# Mutating a minibinder against y4pG/y4sC

The target is the uncharacterized protein y4pG/y4sC from Sinorhizobium fredii, or possibly one domain of it.

Target sequence: MGSAVLLRDDFDGAALRQLARQTKDANQARRLLALAAIYDGGPRSDAARIGSVTLQIVRDWVLRFNARGPDGLVNGKAPGGRAKLNAAQRQALAKVVESGPIPAIHGVVRWRRKDLVQWIFQEFRISMDETTVGRELKALGFAKLSARPRHYAQNELEVDAFKKTSPPLWRKSEAGSRKARTSNSGGPTKRA

The binder is a 72-residue minibinder with this starting sequence: PPNFIFLAYFDSDSGRYYLVVSANDGTVIARYAGARSERAVIEAAREIIRELNRRYPFDPDDIFFIKIRRDN

Computed backbone of the complex, before any changes:
Amino acid sequence: MGSAVLLRDDFDGAALRQLARQTKDANQARRLLALAAIYDGGPRSDAARIGSVTLQIVRDWVLRFNARGPDGLVNGKAPGGRAKLNAAQRQALAKVVESGPIPAIHGVVRWRRKDLVQWIFQEFRISMDETTVGRELKALGFAKLSARPRHYAQNELEVDAFKKTSPPLWRKSEAGSRKARTSNSGGPTKRA
Amino acid sequence: PPNFIFLAYFDSDSGRYYLVVSANDGTVIARYAGARSERAVIEAAREIIRELNRRYPFDPDDIFFIKIRRDN
Repeated sequence: MGSAVLLRDDFDGAALRQLARQTKDANQARRLLALAAIYDGGPRSDAARIGSVTLQIVRDWVLRFNARGPDGLVNGKAPGGRAKLNAAQRQALAKVVESGPIPAIHGVVRWRRKDLVQWIFQEFRISMDETTVGRELKALGFAKLSARPRHYAQNELEVDAFKKTSPPLWRKSEAGSRKARTSNSGGPTKRA
Repeated sequence: PPNFIFLAYFDSDSGRYYLVVSANDGTVIARYAGARSERAVIEAAREIIRELNRRYPFDPDDIFFIKIRRDN
């Protein structure tokens, strides 16, 4: 009755099984394994048996997976795997984090996770929770530096960080102290 | 100082990572020049955060980020 909806062609059963081993969401893992059986050429009834569900529910999983991939198989607080930032938005986020907030504009003197969530919504109209913001920043090459106390495993700094702040031998990067400038004025071709 | 800026850069000539920690007004409060890996310079920054937290109590939810620039 009616044609079965085909699974998207950019995944396969091996990929879904690997994802199922990696996820900590038991429902997602079970659903991934059920769809992996379909990718392997098995009937939809086998997927229903693996998932302990009806064929109609398997069809719903296929539709959700085709629309949103693995994130479509998570019981959902997040609509459709949440919109991701585009390249320009990711650059803007990286810039505002790297520079720190401007108190007169952002209303804070230091970023908190909730402030970045709000900033992203105000700037891009994208709703993103704190955990997802953290993952985006990690993907952008930031390491988070938490102020939260750690368990007792004290690691003393190997270098005096506060009392001995003399610049090292690489002073060559200081502005204005170098003759090897990149300016065009280095050419005395003018007949002054 | 209400915020601190953590900037690290990799110098290809020395093969080392350098860290400068500045207050908002540009005042340098700490430098570190011993790192031979990205992990090591990040750990140095974390130690500096712990020192600052002992002297200047941060909100536990405060986030400081370090970005490593490569100029080569």

The target's site includes a short strand (F142 to K144), loops (among them V109 to R112 and L145 to R150), and helical residues such as E98, R113 and L137. All structures here are computed models, and the binding outcomes are predicted from them rather than measured.

Each candidate is made from the template, the best design so far, and compared with it. The starting design is the first template.

## Candidate 1

Problem: The template has no reliable pose, so the contacts of its helical E47 and loop residue F58 are unknown. Would E47R+F58Y count as affinity-maturing?

Solution: No, it erodes predicted affinity. The pair reverses a charge and adds a hydroxyl, but the pose remains too uncertain to show which matters.

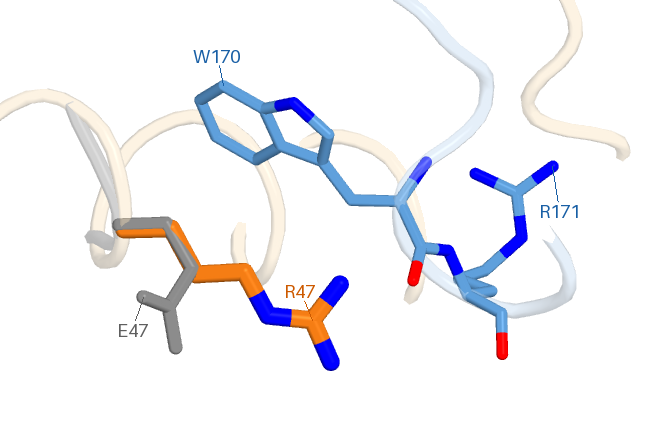
E47R near target W170 and R171, with the old binder laid onto the new pose, the old side chain gray, the new one orange and target residues blue. The close-ups each come from a single predicted structure, whose polar contacts are dashed; some don't hold up in repeat predictions, and the text doesn't count them.

## Candidate 2

Problem: Binder I5 lies in the first strand, A44 in the helix and Y56 in a loop, all without known partners. Could I5N+A44M+Y56H boost binding?

Solution: No, it is predicted to reduce binding. Asparagine suits strands less well than isoleucine, though no dependable contacts support that explanation.

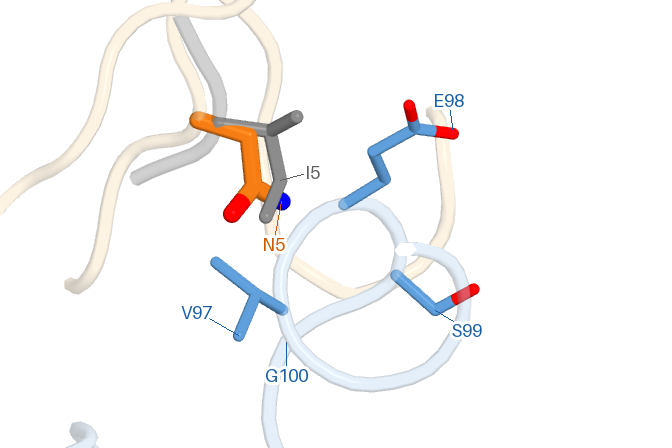
I5N near target V97, E98, S99 and G100, with the old binder overlaid on the new pose.

## Candidate 3

Problem: Binder K67 sits in the fourth strand, its contacts unresolved. Is the K67M variant a stronger binder than the template, or a weaker one?

Solution: Neither; it is predicted to bind about equally. Removing this charge does not settle the pose, and the template stays.

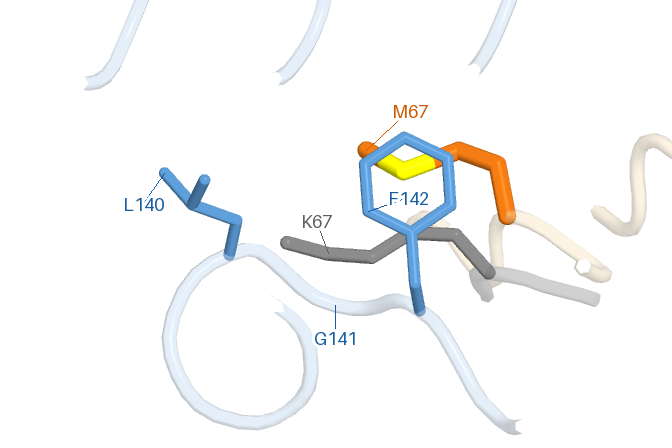
K67M near target L140, G141 and F142, with the old binder overlaid on the new pose.

## Candidate 4

Problem: Binder I5, Y32 and F65 occupy the first, third and fourth strands, with no established contacts. Classify binding after I5N+Y32R+F65D as increased, decreased or unchanged.

Solution: Decreased, in the prediction. No clear pose emerges. Trading three largely hydrophobic side chains for polar or charged ones may disturb the fold or the interface.

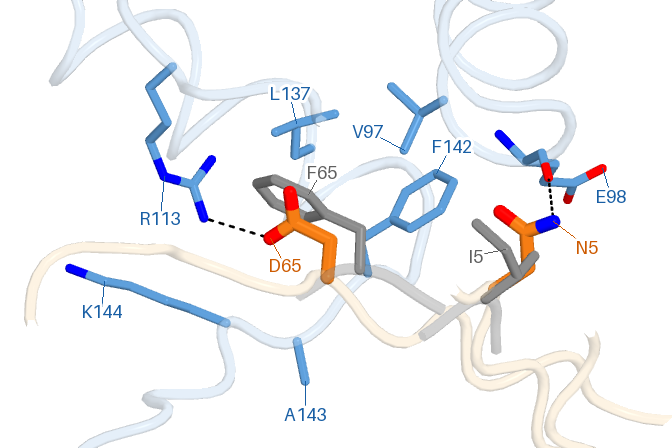
F65D and I5N with target V97, E98, L137, F142 and K144.

## Candidate 5

Problem: Binder F64 is a loop residue just before the fourth strand, with unknown partners. Say we introduce F64P: gain, loss or no real change in binding?

Solution: A predicted loss on this template. Proline removes an aromatic ring and restricts the backbone, but the uncertain pose leaves the cause open.

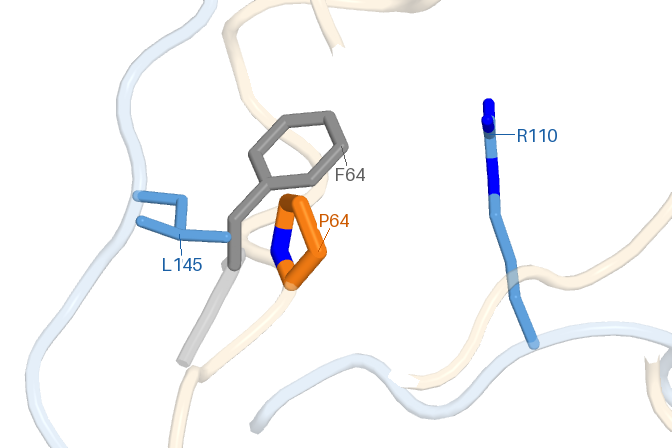
F64P beside target R110 and L145.

## Candidate 6

Problem: Binder I66, in the fourth strand, has no assignable contacts. Would I66S mature affinity?

Solution: No, modelled affinity erodes, and placement stays uncertain. Serine gives up both hydrophobic bulk and a preference for strands, either of which could matter.

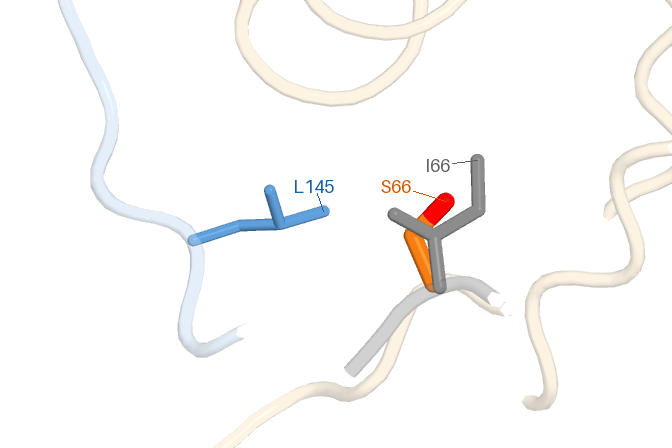
I66S near target L145, with the old binder overlaid on the new pose.

## Candidate 7

Problem: The partners of the binder's helical I42 and loop residue F64 are undetermined. Could I42Y+F64I strengthen binding?

Solution: No, it is expected to weaken binding. One side chain grows and the other shrinks, with no trustworthy pose to explain the result.

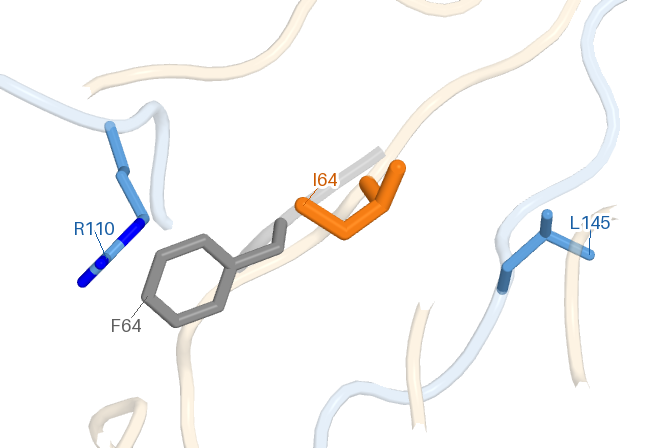
F64I beside target R110 and L145.

## Candidate 8

Problem: Neither F58, in a binder loop, nor K67, in its fourth strand, has defined contacts. Does F58I+K67W make a stronger binder or a weaker one?

Solution: A weaker one, as modelled, again without a dependable pose. Since K67M is tolerated, tryptophan's bulk or the missing F58 ring seems a likelier cause than the lost charge.

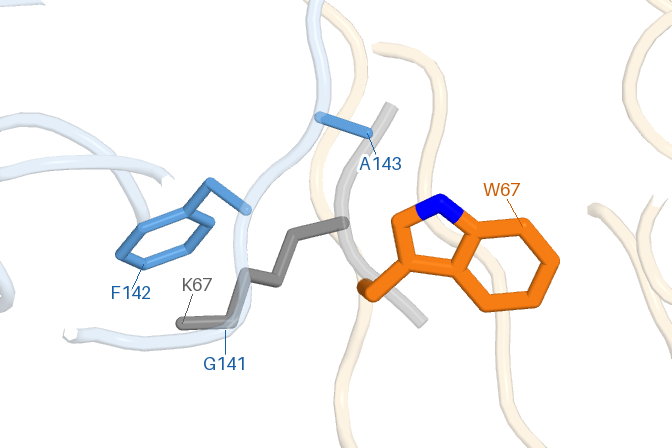
K67W near target G141, F142 and A143, with the old binder overlaid on the new pose.

## Candidate 9

Problem: Binder Y18 and F65 lie in the second and fourth strands, their partners unknown. Is binding increased, decreased or unchanged by Y18E+F65L?

Solution: Essentially unchanged in the prediction, with the pose unresolved. The mutations could both be neutral or could offset each other. The starting design remains the template.

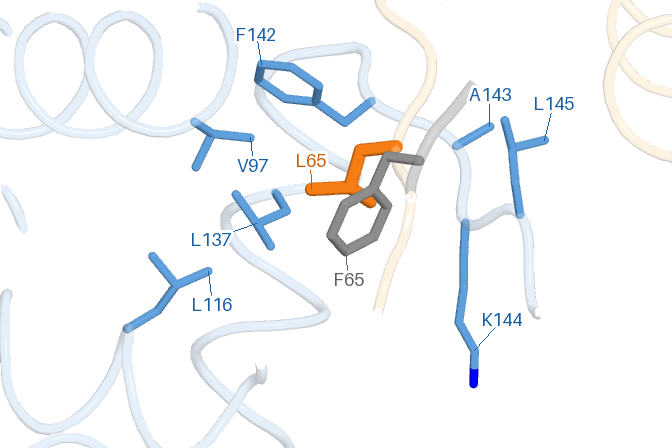
F65L among target V97, L116, L137, F142 and K144.

## Candidate 10

Problem: Binder R46 is helical and, like F65, cannot be reliably placed against the target. Say we make R46Q+F65L: gain, loss or no real change?

Solution: A slight predicted gain, and this becomes the template. The pose is now defined, with binder Q46 against target L145 and binder L65 against target L137, F142 and K144. Leucine may fit this largely nonpolar patch, while losing arginine may ease repulsion from a site rich in positive charge. Neither mutation is tested alone.

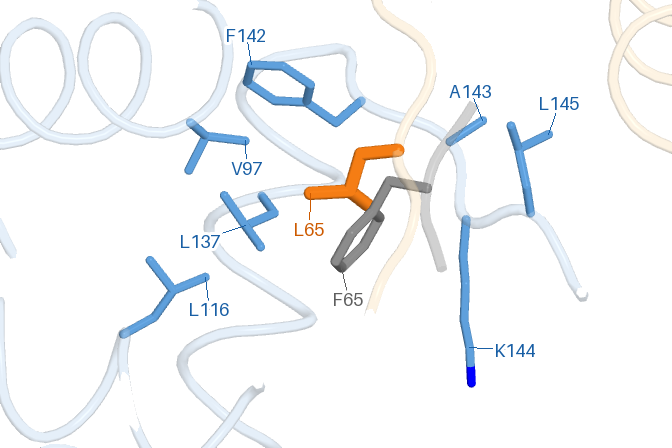
F65L with target L137, F142, K144 and L145.

## Candidate 11

Problem: The binder's helical N53 touches target A147. Binder I66 rests against target A143 and L145 and shares a backbone hydrogen bond with A143. Would N53S+I66V be affinity-maturing?

Solution: No, predicted affinity falls, and the pose becomes unreliable. Both side chains shorten, which may loosen the fit. I66S also fares poorly, hinting that bulk at 66 matters, although N53S could contribute here.

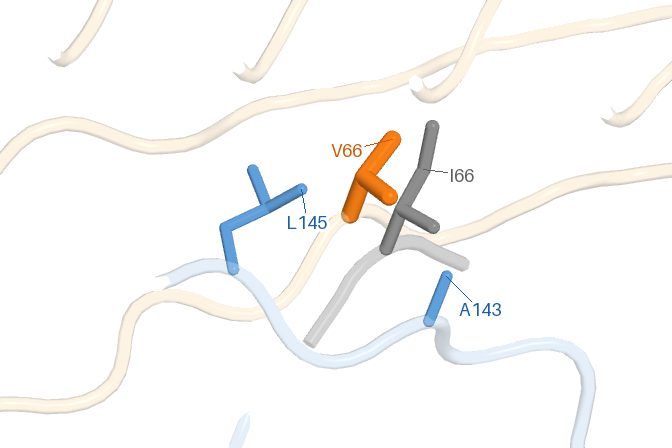
I66V beside target A143 and L145.

## Candidate 12

Problem: In the binder's helix, A44 touches target F162, while R54 has no lasting target contact. Could A44Y+R54Y boost binding?

Solution: No, predicted binding stays about level, and the template is kept. The pose shifts so that binder Y54 meets target F162, while Y44 has no steady partner. Binder I5 and Y9 gain contacts with target S99 and K172, respectively, but binder D61 and I63 lose theirs with target R112 and R113. These changes may cancel out.

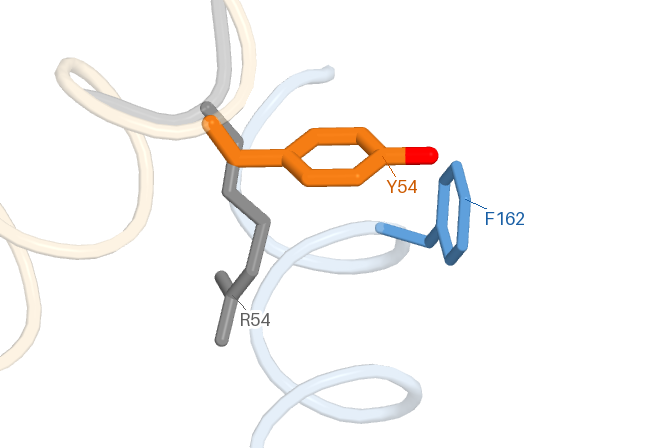
R54Y near target F162, with the old binder overlaid on the new pose.

## Candidate 13

Problem: Binder N53 lies against target A147. Which better describes the N53I variant, stronger than the template or weaker?

Solution: Weaker, by prediction, and the binder can no longer be placed reliably. A branched, nonpolar side chain may suit this target loop less well than an amide capable of hydrogen bonding.

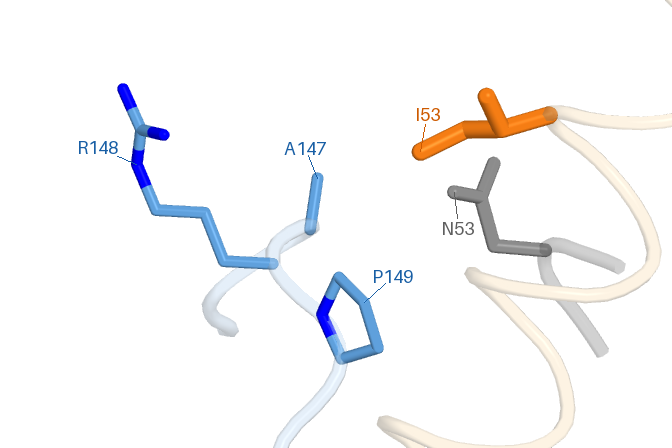
N53I beside target A147, R148 and P149.

## Candidate 14

Problem: Binder I5 grazes target E98, S99 and G100, and binder Q46 touches target L145. Binder F64 contacts target R110 and L145, with a backbone hydrogen bond to the latter. Classify binding after I5H+Q46E+F64P as increased, decreased or unchanged.

Solution: Decreased, as computed, and the defined pose is lost. A more polar strand residue, a new negative charge and a stiffer loop arrive together, so this candidate alone cannot assign blame.

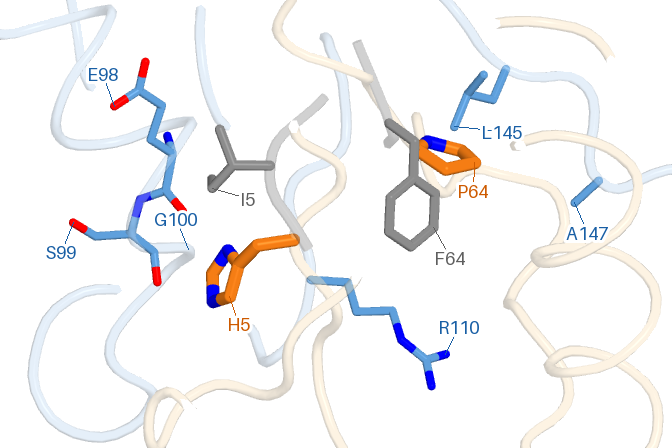
F64P and I5H with target E98, S99, G100, R110, L145 and A147.

## Candidate 15

Problem: Binder F64 still lies against target R110 and L145. Say we introduce F64P alone into this template: gain, loss or no real change?

Solution: A large predicted gain, making this the new template. Binder P64 keeps both the contact and the backbone hydrogen bond with target L145, since proline's carbonyl can still act as an acceptor. As the pose shifts, binder I49 reaches target L145, and binder Y56 forms a backbone hydrogen bond to target R110. Binder P1 trades its hydrogen bond to R110 for packing against it.

Proline may hold the loop in a shape that fits the site. The same mutation fares worse in candidate 5, so its benefit appears to depend on R46Q+F65L. In candidate 14, I5H+Q46E apparently overrides it.

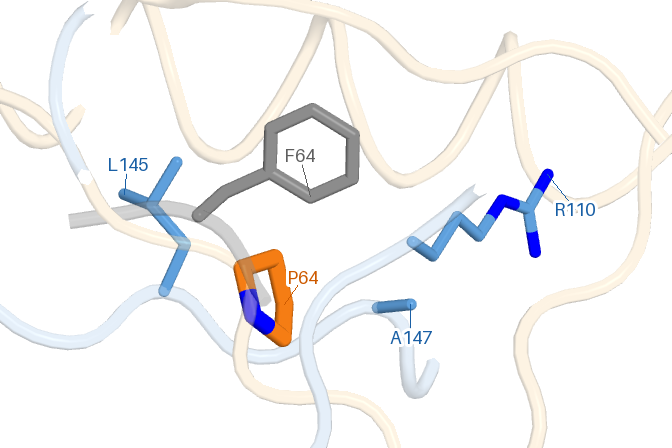
F64P beside target R110, L145 and A147.

## Candidate 16

Problem: Binder strand residues Y9 and Y32 have no persistent target contacts. Binder K67 touches target F142 and hydrogen bonds to the backbone of target L140. Would Y9V+Y32H+K67H mature affinity?

Solution: Yes, predicted affinity improves, and all three mutations carry forward. In a shifted pose, binder H67 hydrogen bonds to target E98 and nestles against E98, G141 and F142. Binder H32 meets target T165, while V9 has no steady partner. A compact polar ring may suit position 67, but no variant separates its effect from the other two.

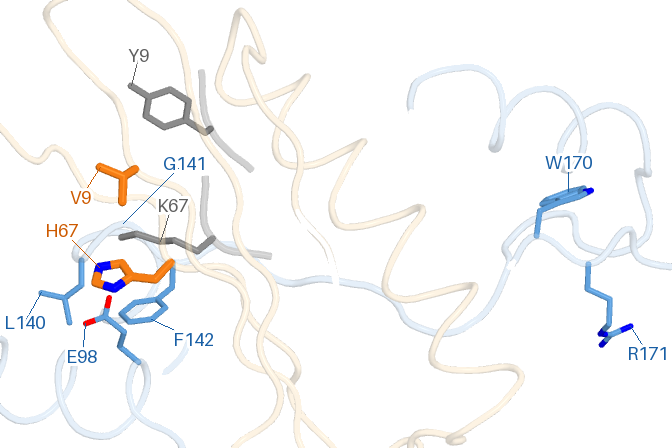
K67H and Y9V with target E98, L140, G141, F142, W170 and R171.

## Candidate 17

Problem: Binder loop residue I63 contacts target W111, R112 and R113, and its backbone hydrogen bonds to that of W111. Could I63L boost binding?

Solution: Yes, it is predicted to boost binding, and the mutation is kept. L63 retains the backbone bond and the arginine contacts, but now leans on target K144 instead of W111. The pose shifts, bringing binder Q46 against target S146. Moving the side chain's branch one carbon outward may improve the fit along the nonpolar stems of the target's charged residues.

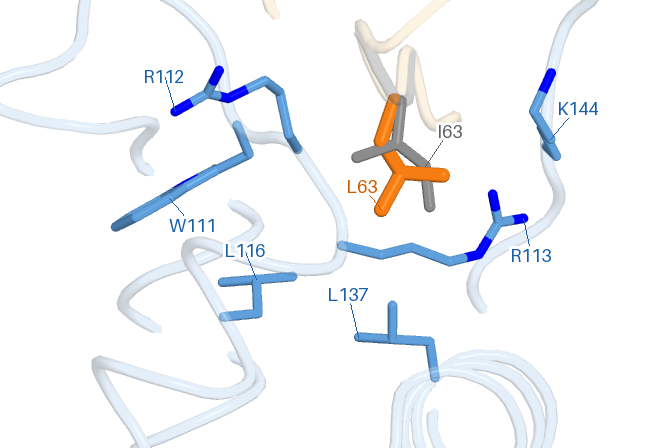
I63L near target W111, R112, R113 and K144, with the old binder overlaid on the new pose.

## The best design

Candidate 17 ranks best overall. It carries Y9V+Y32H+R46Q+I63L+F64P+F65L+K67H, has a confidently modelled interface, and is predicted to bind far better than the start.

Final sequence: PPNFIFLAVFDSDSGRYYLVVSANDGTVIARHAGARSERAVIEAAQEIIRELNRRYPFDPDDLPLIHIRRDN

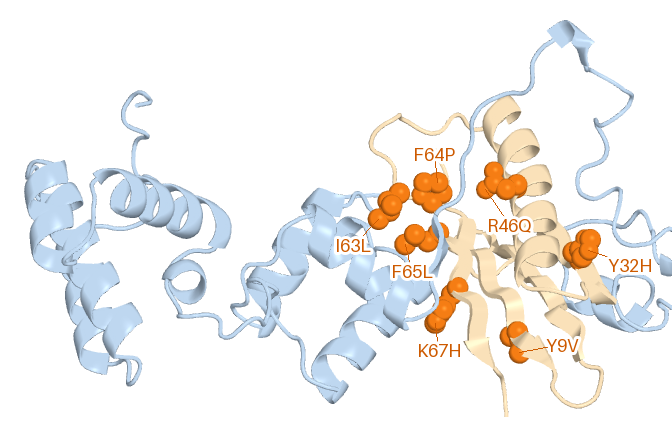
The whole final complex, with the target pale blue, the binder pale orange and side chains that differ from the start as orange spheres.

## What this target wants from a binder

The predictions favor an interface built around binder positions 63 to 68, whose backbone hydrogen bonds to target W111, L145, A143 and G141. They favor leucine at 63, and proline at 64 once Q46 and L65 are present. Binder L65 lies against target F142 and K144, and isoleucine at 66 covers target A143 and L145. Further along, binder H67 hydrogen bonds to target E98 and binder R69 forms a salt bridge with it. Q46, L65 and H67 are supported only in combinations.

Around this segment, the best model surrounds target L145 with the binder's nonpolar F6, A45 and I49. The amides of binder Q46 and N53 hydrogen bond to the target backbone at S146 and A147, and the binder's acidic D62 and E47 pair with target R110 and R150.

The predictions argue against serine at 66 and isoleucine at 53. Less directly, because other mutations accompany them, they disfavor valine at 66, polar residues at 5, aspartate at 65, arginine at 47 and tryptophan at 67. They also favor retesting a mutation when the template changes, since F64P lowers predicted binding in one background and greatly raises it in another.